# Substitutions in a minibinder against an AbiEii/AbiGii toxin family protein

The target was a nucleotidyl transferase of the AbiEii/AbiGii toxin family, from Bacteroidota.

Target sequence: MRNGLTPSINNIIEAVSTLNSIKDYVLCGGTSLAIQLGHRQSEDLDFMAWRVSKDRKPEVDWPTISKELEEKVGHIDNMDLLGFDQVIFLVRGVKISFYVSDKLAPAMTTLVYLGNIKLASIEAILAMKLEVMLRRMKFRDYYDVYSIIKNGGDITLGIDSAIKYSQFRLKRKSIVTMLLSGQFSKDTNFGQFNPVYDVTEEQMRNFLLLKMQEAGI

Starting binder sequence: MSKKASKEIYPILLELYYLLKDLMEKREKKKRDGDESLKKQIEDLRRQAEKVYRKFEKKADELIKEGEATEENIKAIKKQGRRFIDRD

In silico complex, binder last:
């Protein structure tokens, strides 16, 4: 059994690792973090790529990906083509997404996890989560940030990296206010992910406040 | 969108995808190599892509009216497709 994976992902992860289509992508999001920290289970595979330069952004080759998924993983029960830069598949109970961001990639050293699957670094995951959380105030993301910092992550570096990743469109004050004063939408089924920390939103807020005070921010 | 909507629109989008891919590859080759002989092929592909794009728009509008898709389902594809066709 692999750390942080639901039974559904465990059933397909070896097959997914053989896909040629994922070689240009990095596994990000909650599952990439769960594999590395073991702080909870996670149920989606979020594969990301990024703009290469100001002038060049790759598209998602969804016809090739579709064919390879059918051949190597299983029948596609649903496909949502959300744009030429984003597709979401449902295969054997697992949502597998491919997304090419308009942003340049965050600085990171990827980790080879299994076959062609590469994981984003925890530092990059932190920066990306902080960058997106102002647009979606989800309890799950807050728990993930808490878990990273509790396991030795640097909140100051995370905030600075998020600002850089946003191409300096975000301000430190906005991120700090979100973390200390935000209200986060609860997942009705969050307990199903077996979170290892039994913490309330308020306990997480108090912890992050202390960490920011210790860092002088 | 519904399974019915997906079955009706994805074949059109697949055709559009391959036309746009070929169009963009030939535009890049012409620009990189200065090969003016590609000008006619590029214009022919652009016209074909425009025709398929209009077919996509018509089908998408029908599916939205029928309640089988939403504007949100379609808007990004519409915008991005138009951009790719019009890109020089």
């Amino acid at each position: 059994m692999r750390n942080g994976l639901t039974p559904s992902i465990n059933n397909i992860i070896e097959a997914v690792s053989t896909l040629n289509s994922i070689k240009d992508y990095v596994l990000c999001g909650g599952t990439s973090l769960a594999i590395q920290l073991g702080h909870r289970q996670s149920e989606d595979l979020d594969f990301m790529a990024w703009r290469v330069s100001k002038d060049r952004k790759p598209e998602v080759d969804w016809p090739t990906i579709s064919k390879e998924l059918e051949e190597k993983v299983g029948h596609i029960d649903n496909m949502d083509l959300l744009g030429f830069d984003q597709v979401i598949f449902l295969v054997r109970g697992v949502k597998i997404s491919f997304y090419v961001s308009d942003k340049l990639a965050p600085a990171m050293t990827t980790l080879v996890y299994l076959g062609n699957i590469k994981l984003a670094s925890i530092e990059a995951i932190l920066a990306m989560k902080l960058e997106v959380m102002l647009r979606r105030m989800k309890f799950r993301d807050y728990y993930d940030v808490y878990s990273i910092i509790k396991n030795g992550g640097d909140i100051t570096l995370g905030i600075d990296s998020a600002i850089k990743y946003s191409q300096f469109r975000l301000k430190r004050k906005s991120i700090v206010t979100m973390l200390l004063s935000g209200q986060f939408s609860k997942d009705t089924n969050f307990g199903q992910f077996n979170p290892v920390y039994d913490v309330t939103e308020e306990q997480m807020r108090n912890f992050l406040l202390l960490k920011m005070q210790e860092a002088g921010i | 969108m519904s399974k019915k909507a997906s079955k009706e629109i994805y074949p059109i989008l697949l055709e559009l995808y391959y036309l746009l891919k070929d169009l963009m590859e030939k535009r890049e080759k012409k620009k990189r190599d200065g090969d003016e002989s590609l000008k006619k092929q590029i214009e022919d592909l652009r016209r074909q892509a425009e025709k398929v794009y209009r077919k996509f728009e018509k089908k998408a509008d029908e599916l939205i009216k029928e309640g089988e898709a939403t504007e949100e389902n379609i808007k990004a594809i519409k915008k991005q497709g138009r951009r790719f066709i019009d890109r020089d």

All structures and binding outcomes described here were predicted by computation, and none was measured in an assay.

## Helix 1 along the target's loops and strand

Upon the substitution K21Y in helix 1, the complex was predicted to form far less readily than with the starting design, the first parent. Binder Lys21 had only grazed target Asp61, and the variant could not be placed reliably on the target. So slight a contact did not explain the loss, although a flexible cation may suit this acidic stretch of loop better than a rigid aromatic ring.

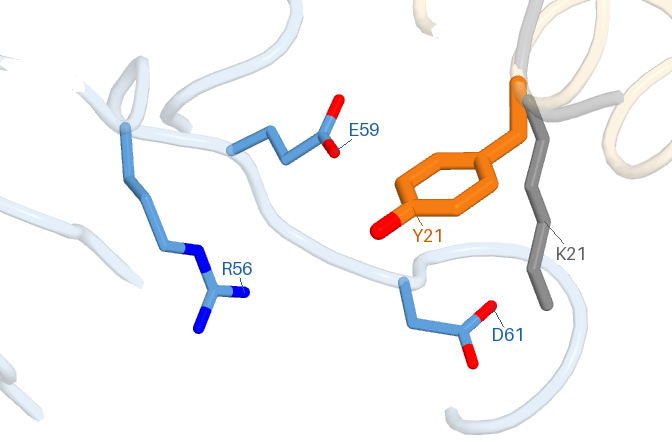
K21Y is shown near target Arg56, Glu59 and Asp61, with the old side chain in gray, the new one in orange and target residues in blue. Dashes in these pictures mark polar contacts in a single prediction; the discussion ignores those that don't recur across predictions.

The second step combined L13E, Y17Q and Y18M, and the variant's computed affinity seemed far lower than the parent's. In the parent, binder Leu13 lay against target Leu81, and binder Tyr18 against target Pro63. Binder Tyr17 hydrogen-bonded to target Asp61 and rested against that residue, Pro63 and Phe84. The variant had no dependable binding mode. Removing aromatic rings and placing a charge opposite a leucine probably spoiled a largely nonpolar fit, but the step did not separate these effects.

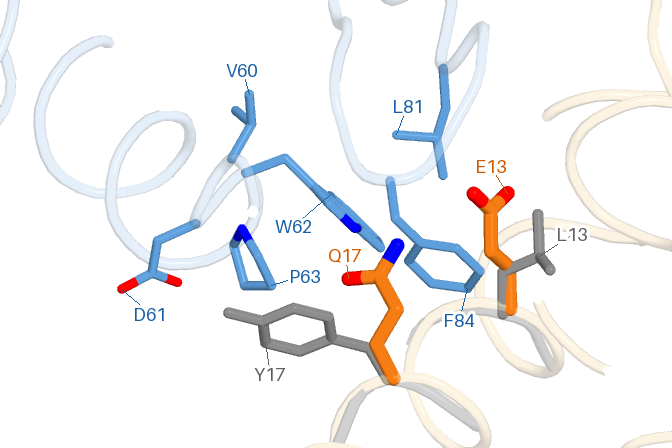
Y17Q and L13E are shown with the variant laid onto the parent's pose, among target Val60, Asp61, Trp62, Pro63, Leu81 and Phe84.

As a result of Y17R alone, predicted affinity decreased sharply. Arginine could in principle have paired with target Asp61, the tyrosine's hydrogen-bond partner, yet no convincing complex emerged. The position probably needed the tyrosine ring, which offered a broad surface to target Pro63 and Phe84 while presenting a hydroxyl to the aspartate.

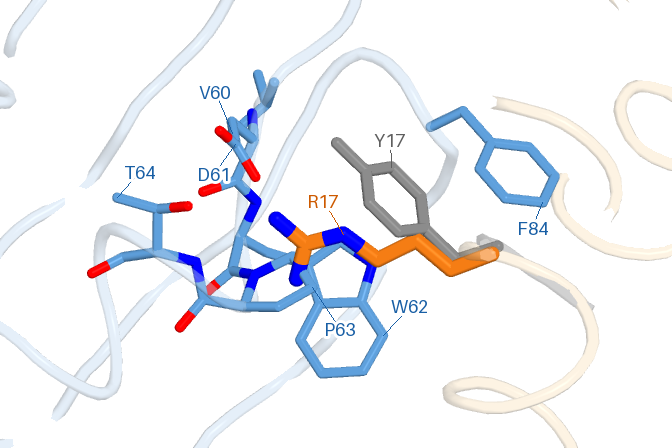
Y17R is overlaid on the parent's pose, with target Val60, Asp61, Trp62, Pro63, Thr64 and Phe84.

With Y10P in place, the modelled binder appeared to underperform the parent by a wide margin. Binder Tyr10 had lain across Met79 and Leu81 of a target strand and hydrogen-bonded to the backbone of both. The variant's position on the target was uncertain. Proline lacks the reach of tyrosine and has no amide hydrogen for helical bonding, so it may have both removed the strand contact and distorted helix 1.

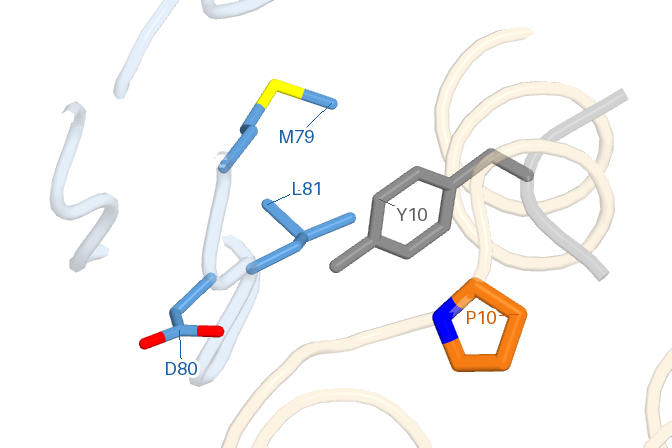
Y10P is overlaid on the parent's pose, beside target Met79, Asp80 and Leu81.

After M24Q, the binder was expected to hold the target more tightly than the parent did. Binder Met24, farther along helix 1, had made marginal contact with target Glu59, and Gln24 lightly touched both Glu59 and Arg56. Elsewhere, binder Phe84 lost its contact with the target's own Phe84. These changes did not clearly account for the gain, though a polar amide plausibly suited the charged loop better than methionine. The M24Q variant became the parent.

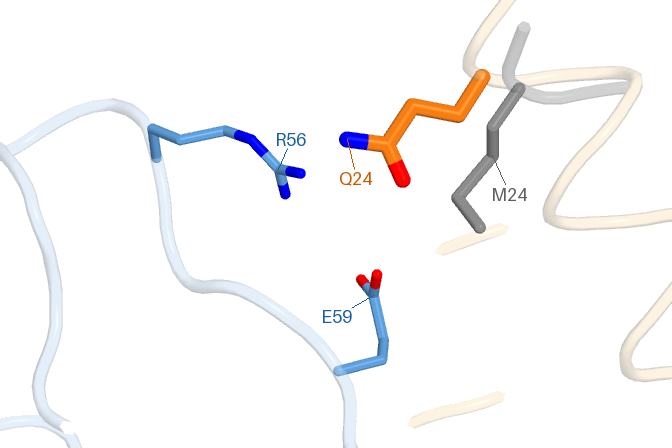
M24Q is shown with target Arg56 and Glu59.

With Y10L introduced, predicted affinity fell steeply from that of the new parent. Binder Leu10 still touched target Met79, but lacked the tyrosine's contact with target Leu81 and its hydrogen bonds to the strand backbone. Leucine is hydrophobic and sits well in helices, so those properties alone were apparently insufficient. The strand may have required a larger, flatter side chain.

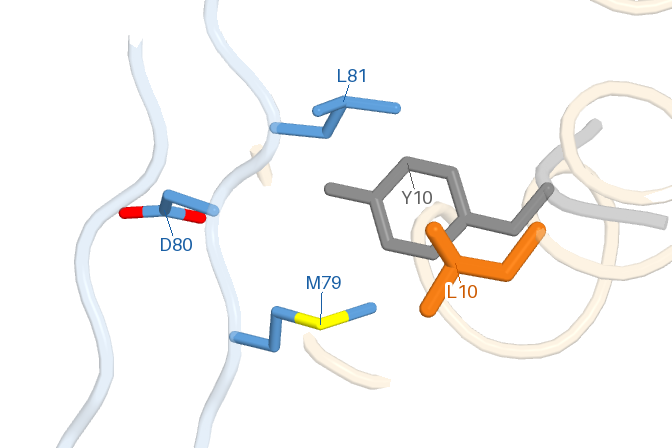
Y10L is shown against target Met79, Asp80 and Leu81.

## Helices 1 and 3 around target Phe84

Upon the combined substitutions L14F, Q80K and F84Y, the complex was computed to form much less readily. In the parent, binder Leu14 sat against Trp62 and Pro63 in a target helix. On binder helix 3, Gln80 hydrogen-bonded to target Asp85 and the backbone of target Phe84, while binder Phe84 just reached target Glu59. The variant gave no trustworthy structure of the complex. Crowding at position 14 or loss of the glutamine's hydrogen bonds could have contributed, but neither was tested alone.

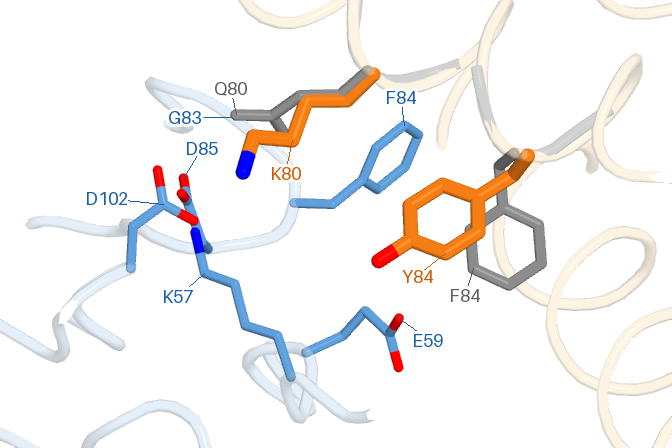
Q80K and F84Y are overlaid on the parent's pose, with target Lys57, Glu59, Gly83, Phe84, Asp85 and Asp102.

The L16F variant's predicted affinity seemed higher than the parent's. Both leucine and phenylalanine at this helix 1 position leaned on target Phe84. Binder Phe84 regained its contact with that ring, whereas binder Leu20 lost contact with it and binder Leu13 parted from target Leu81. Pairing of aromatic rings may have helped, although the mixed changes left the cause unclear. L16F was carried forward alongside M24Q.

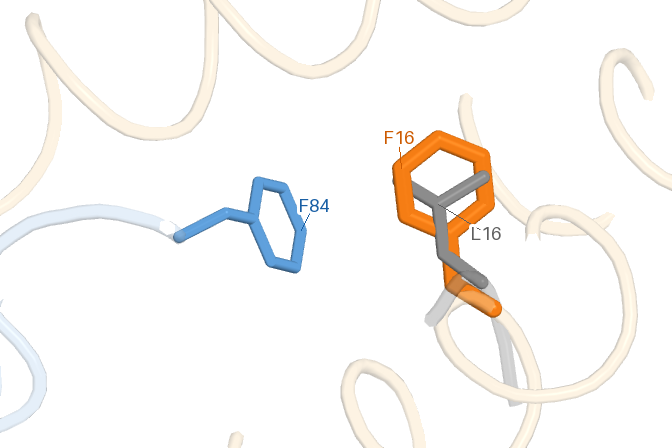
L16F is shown next to target Phe84.

## The target strand and the neighboring charged loops

As a result of S6K, modelled affinity increased. Binder Ser6, near the start of helix 1, had made no consistent contact with the target. Lys6 reached the target strand, forming a salt bridge with Asp80 and hydrogen bonds to Asn78 and the backbone of Met79. Binder Leu13 also recovered its contact with target Leu81. The longer side chain probably helped by bringing a positive charge to polar groups that serine could not reach. S6K joined the parent.

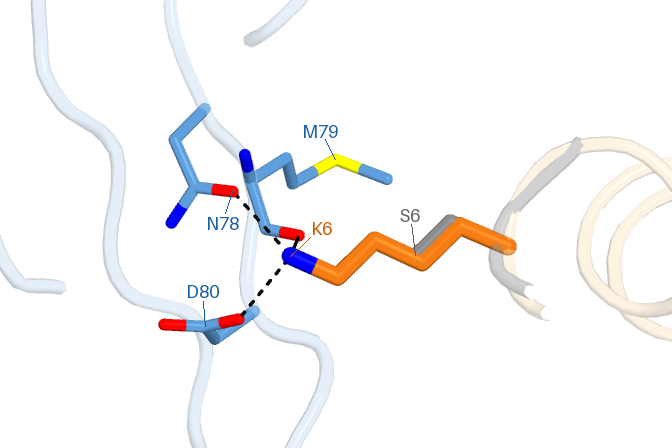
S6K is shown with target Asn78, Met79 and Asp80.

With K21R in place, the binder was predicted to fall far short of the parent. Binder Lys21 had only brushed target Glu59 in this background, whereas Arg21 formed a salt bridge with target Asp61. That seemingly favorable contact did not explain the result. Taken with K21Y, it suggested that the position tolerated bulky, planar groups poorly, even when the positive charge was kept.

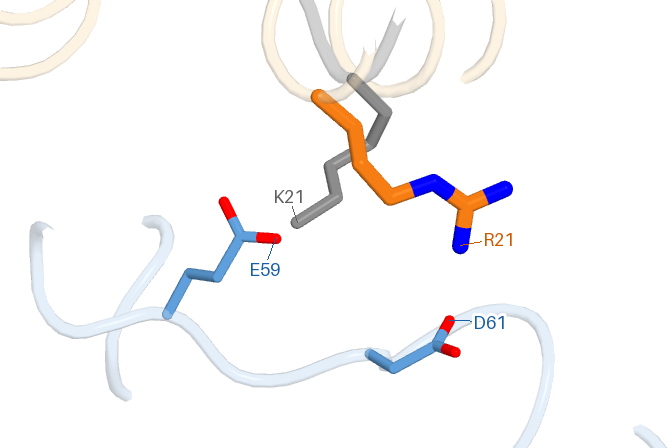
K21R is shown with target Glu59 and Asp61.

After Y10L was repeated, now in the parent carrying Lys6 and Phe16, the binder was expected to hold the target far more loosely. As before, binder Leu10 kept contact with target Met79 but lost target Leu81 and the backbone hydrogen bonds. The nearby lysine evidently did not make up for the smaller side chain.

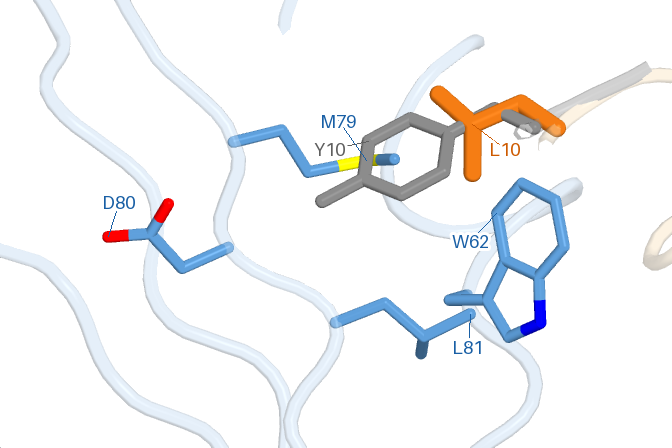
Y10L is shown with target Trp62, Met79, Asp80 and Leu81.

With A76W introduced in helix 3, computed affinity fell greatly. Binder Ala76 had skimmed target Leu82 and Gly83. Trp76 spread over target Leu81, Leu82, Gly83 and Phe84 and hydrogen-bonded to the Leu81 backbone. However, binder Tyr17 lost contact with target Phe84, and binder Lys21 came close to the like-charged target Arg56. The large indole may have acted as a wedge, gaining local contacts while disturbing the seating of helix 1.

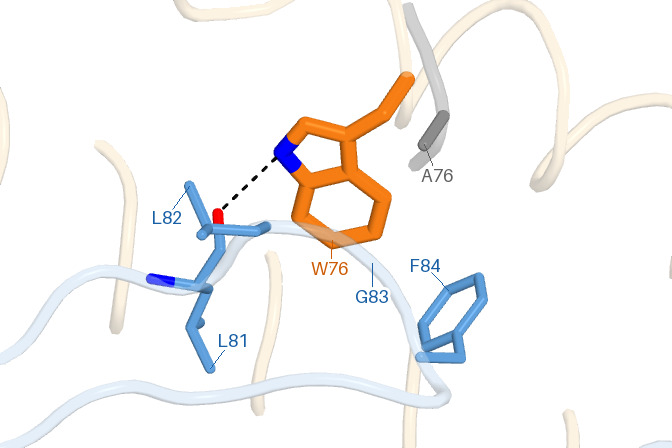
A76W is shown against target Leu81, Leu82, Gly83 and Phe84.

Upon F16L, R83E and R87A together, the complex was predicted to form more readily. The restored binder Leu16 touched target Phe84, as Phe16 had. Binder Arg83 in helix 3 and Arg87 in the following loop had lacked stable target contacts, while Glu83 and Ala87 each came just within reach of target Lys57.

Helix 1 also gained a hydrogen bond from Tyr17 to target Glu59, a salt bridge from Lys21 to target Asp61, and contact between Gln24 and target Arg56. Reducing the binder's positive charge near target Arg56 and Lys57 may have let that loop settle closer, but no single substitution could be credited. All three were carried forward.

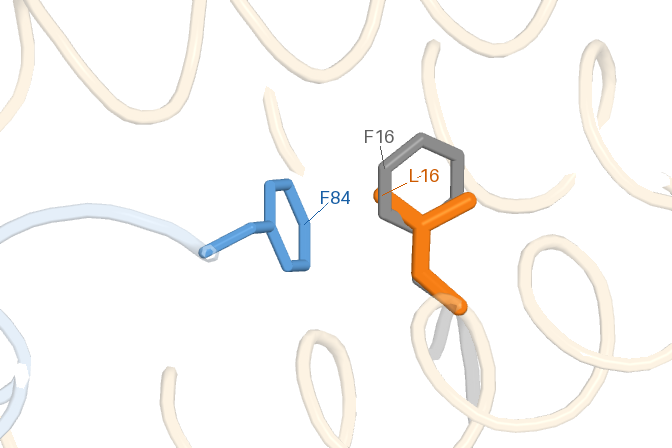
F16L is shown next to target Phe84.

## Binder positions facing target residues 57 to 59 and 78 to 85

The Y10F variant's modelled affinity seemed about the same as the parent's. Binder Phe10 stayed against target Met79 but lost the backbone hydrogen bonds and the contact with target Leu81. Binder Tyr17 also lost its hydrogen bond to target Asp61. Leucine had kept the same partner in earlier parents yet fared far worse, so the contacts alone did not distinguish the two. The comparison suggested that the aromatic ring mattered more than the hydroxyl. The parent retained Tyr10.

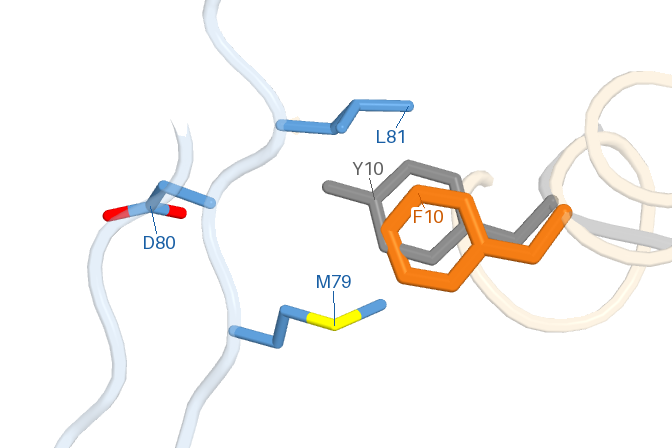
Y10F is shown against target Met79, Asp80 and Leu81.

As a result of K6L, K31M and A76K together, predicted affinity decreased greatly. Binder Leu6 touched target Met79 but gave up the lysine's hydrogen bonds and its salt bridge with target Asp80. At the other end of helix 1, Met31 merely rested against target Asp55, with which Lys31 had formed a salt bridge. Binder Lys76 replaced alanine's faint contacts with a closer fit to target Gly83 and a salt bridge to target Asp85.

Binder Tyr10 meanwhile gained contact with target Trp62 and lost target Leu81 and its backbone hydrogen bonds, though similar losses had been tolerated with Y10F. The missing charge pairs on helix 1, or added bulk at position 76 as with tryptophan, were plausible causes that this step could not separate.

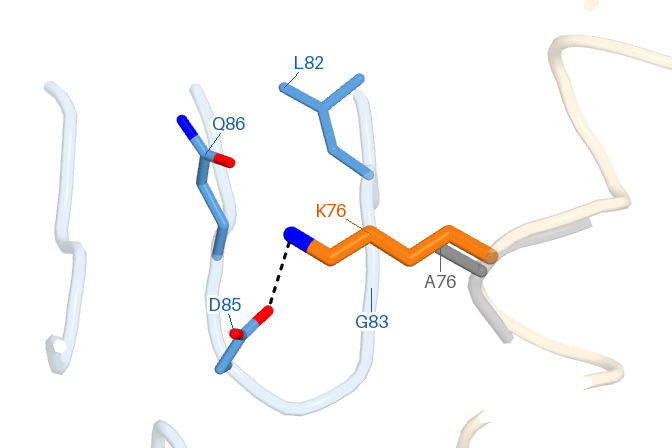
A76K is shown with target Leu82, Gly83, Asp85 and Gln86.

With F84Y in place, the binder appeared roughly to match the parent in predicted binding. Binder Phe84 had lain against target Lys57, Glu59 and Phe84. Tyr84 kept target Lys57 and Phe84, lost Glu59 and added a hydrogen bond to the backbone of target Pro58, while binder Tyr17 lost its bond to target Glu59. The gains and losses may have cancelled, and the substitution was not kept. Its neutrality here hinted that L14F or Q80K lay behind the loss when all three were combined in an earlier parent.

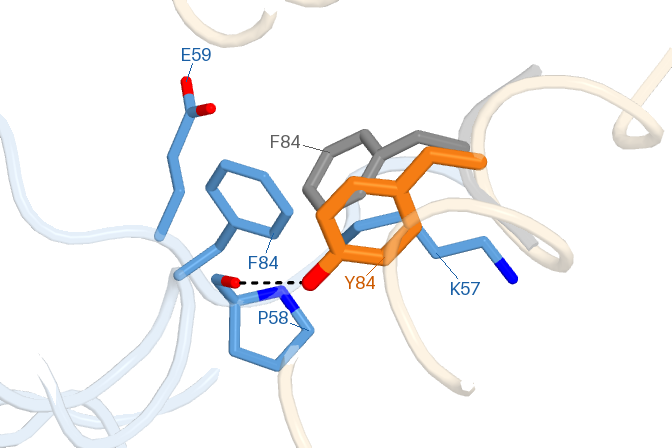
F84Y in the binder is shown with target Lys57, Pro58, Glu59 and Phe84.

## The interface as a whole

The best design overall came from step 13, and its predicted binding was far better than that of the starting design. It carried S6K, M24Q, R83E and R87A, with position 16 returned to leucine.

Final binder sequence: MSKKAKKEIYPILLELYYLLKDLQEKREKKKRDGDESLKKQIEDLRRQAEKVYRKFEKKADELIKEGEATEENIKAIKKQGREFIDAD

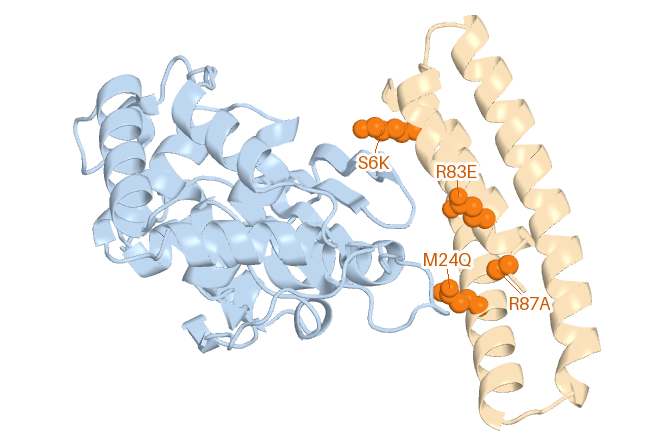
The final complex is shown with the target in pale blue, the binder in pale orange and the side chains that differ from the start as orange spheres.

The predictions favored a binder with an aromatic and aliphatic face on helix 1. Position 10 called for an aromatic ring, tyrosine or phenylalanine, against target Met79, and position 17 suited a tyrosine spanning target Asp61, Pro63 and Phe84. Around them, binder Leu13, Leu14 and Tyr18 covered target Leu81, Trp62 and Pro63. Binder Leu16, Leu20, Ile77 and Phe84 surrounded target Phe84, with phenylalanine also accepted at position 16 and tyrosine at position 84.

At the rim, the favored side chains were polar and matched to the local charge. Binder Lys6, Lys21 and Lys31 paired with target Asp80, Asp61 and Asp55, respectively, and binder Glu28 with target Arg56. Binder Gln24 hydrogen-bonded to the backbone of target Lys57, and binder Gln80 to target Asp85 and the adjacent backbone. Less positive charge at binder positions 83 and 87 also appeared suitable, though it was tested only in combination.

The predictions disfavored proline or leucine at binder position 10, arginine at 17, tyrosine or arginine at 21, and tryptophan in place of the small Ala76. As Arg21 and Trp76 illustrated, an added salt bridge or a broader local contact could still accompany much weaker predicted binding.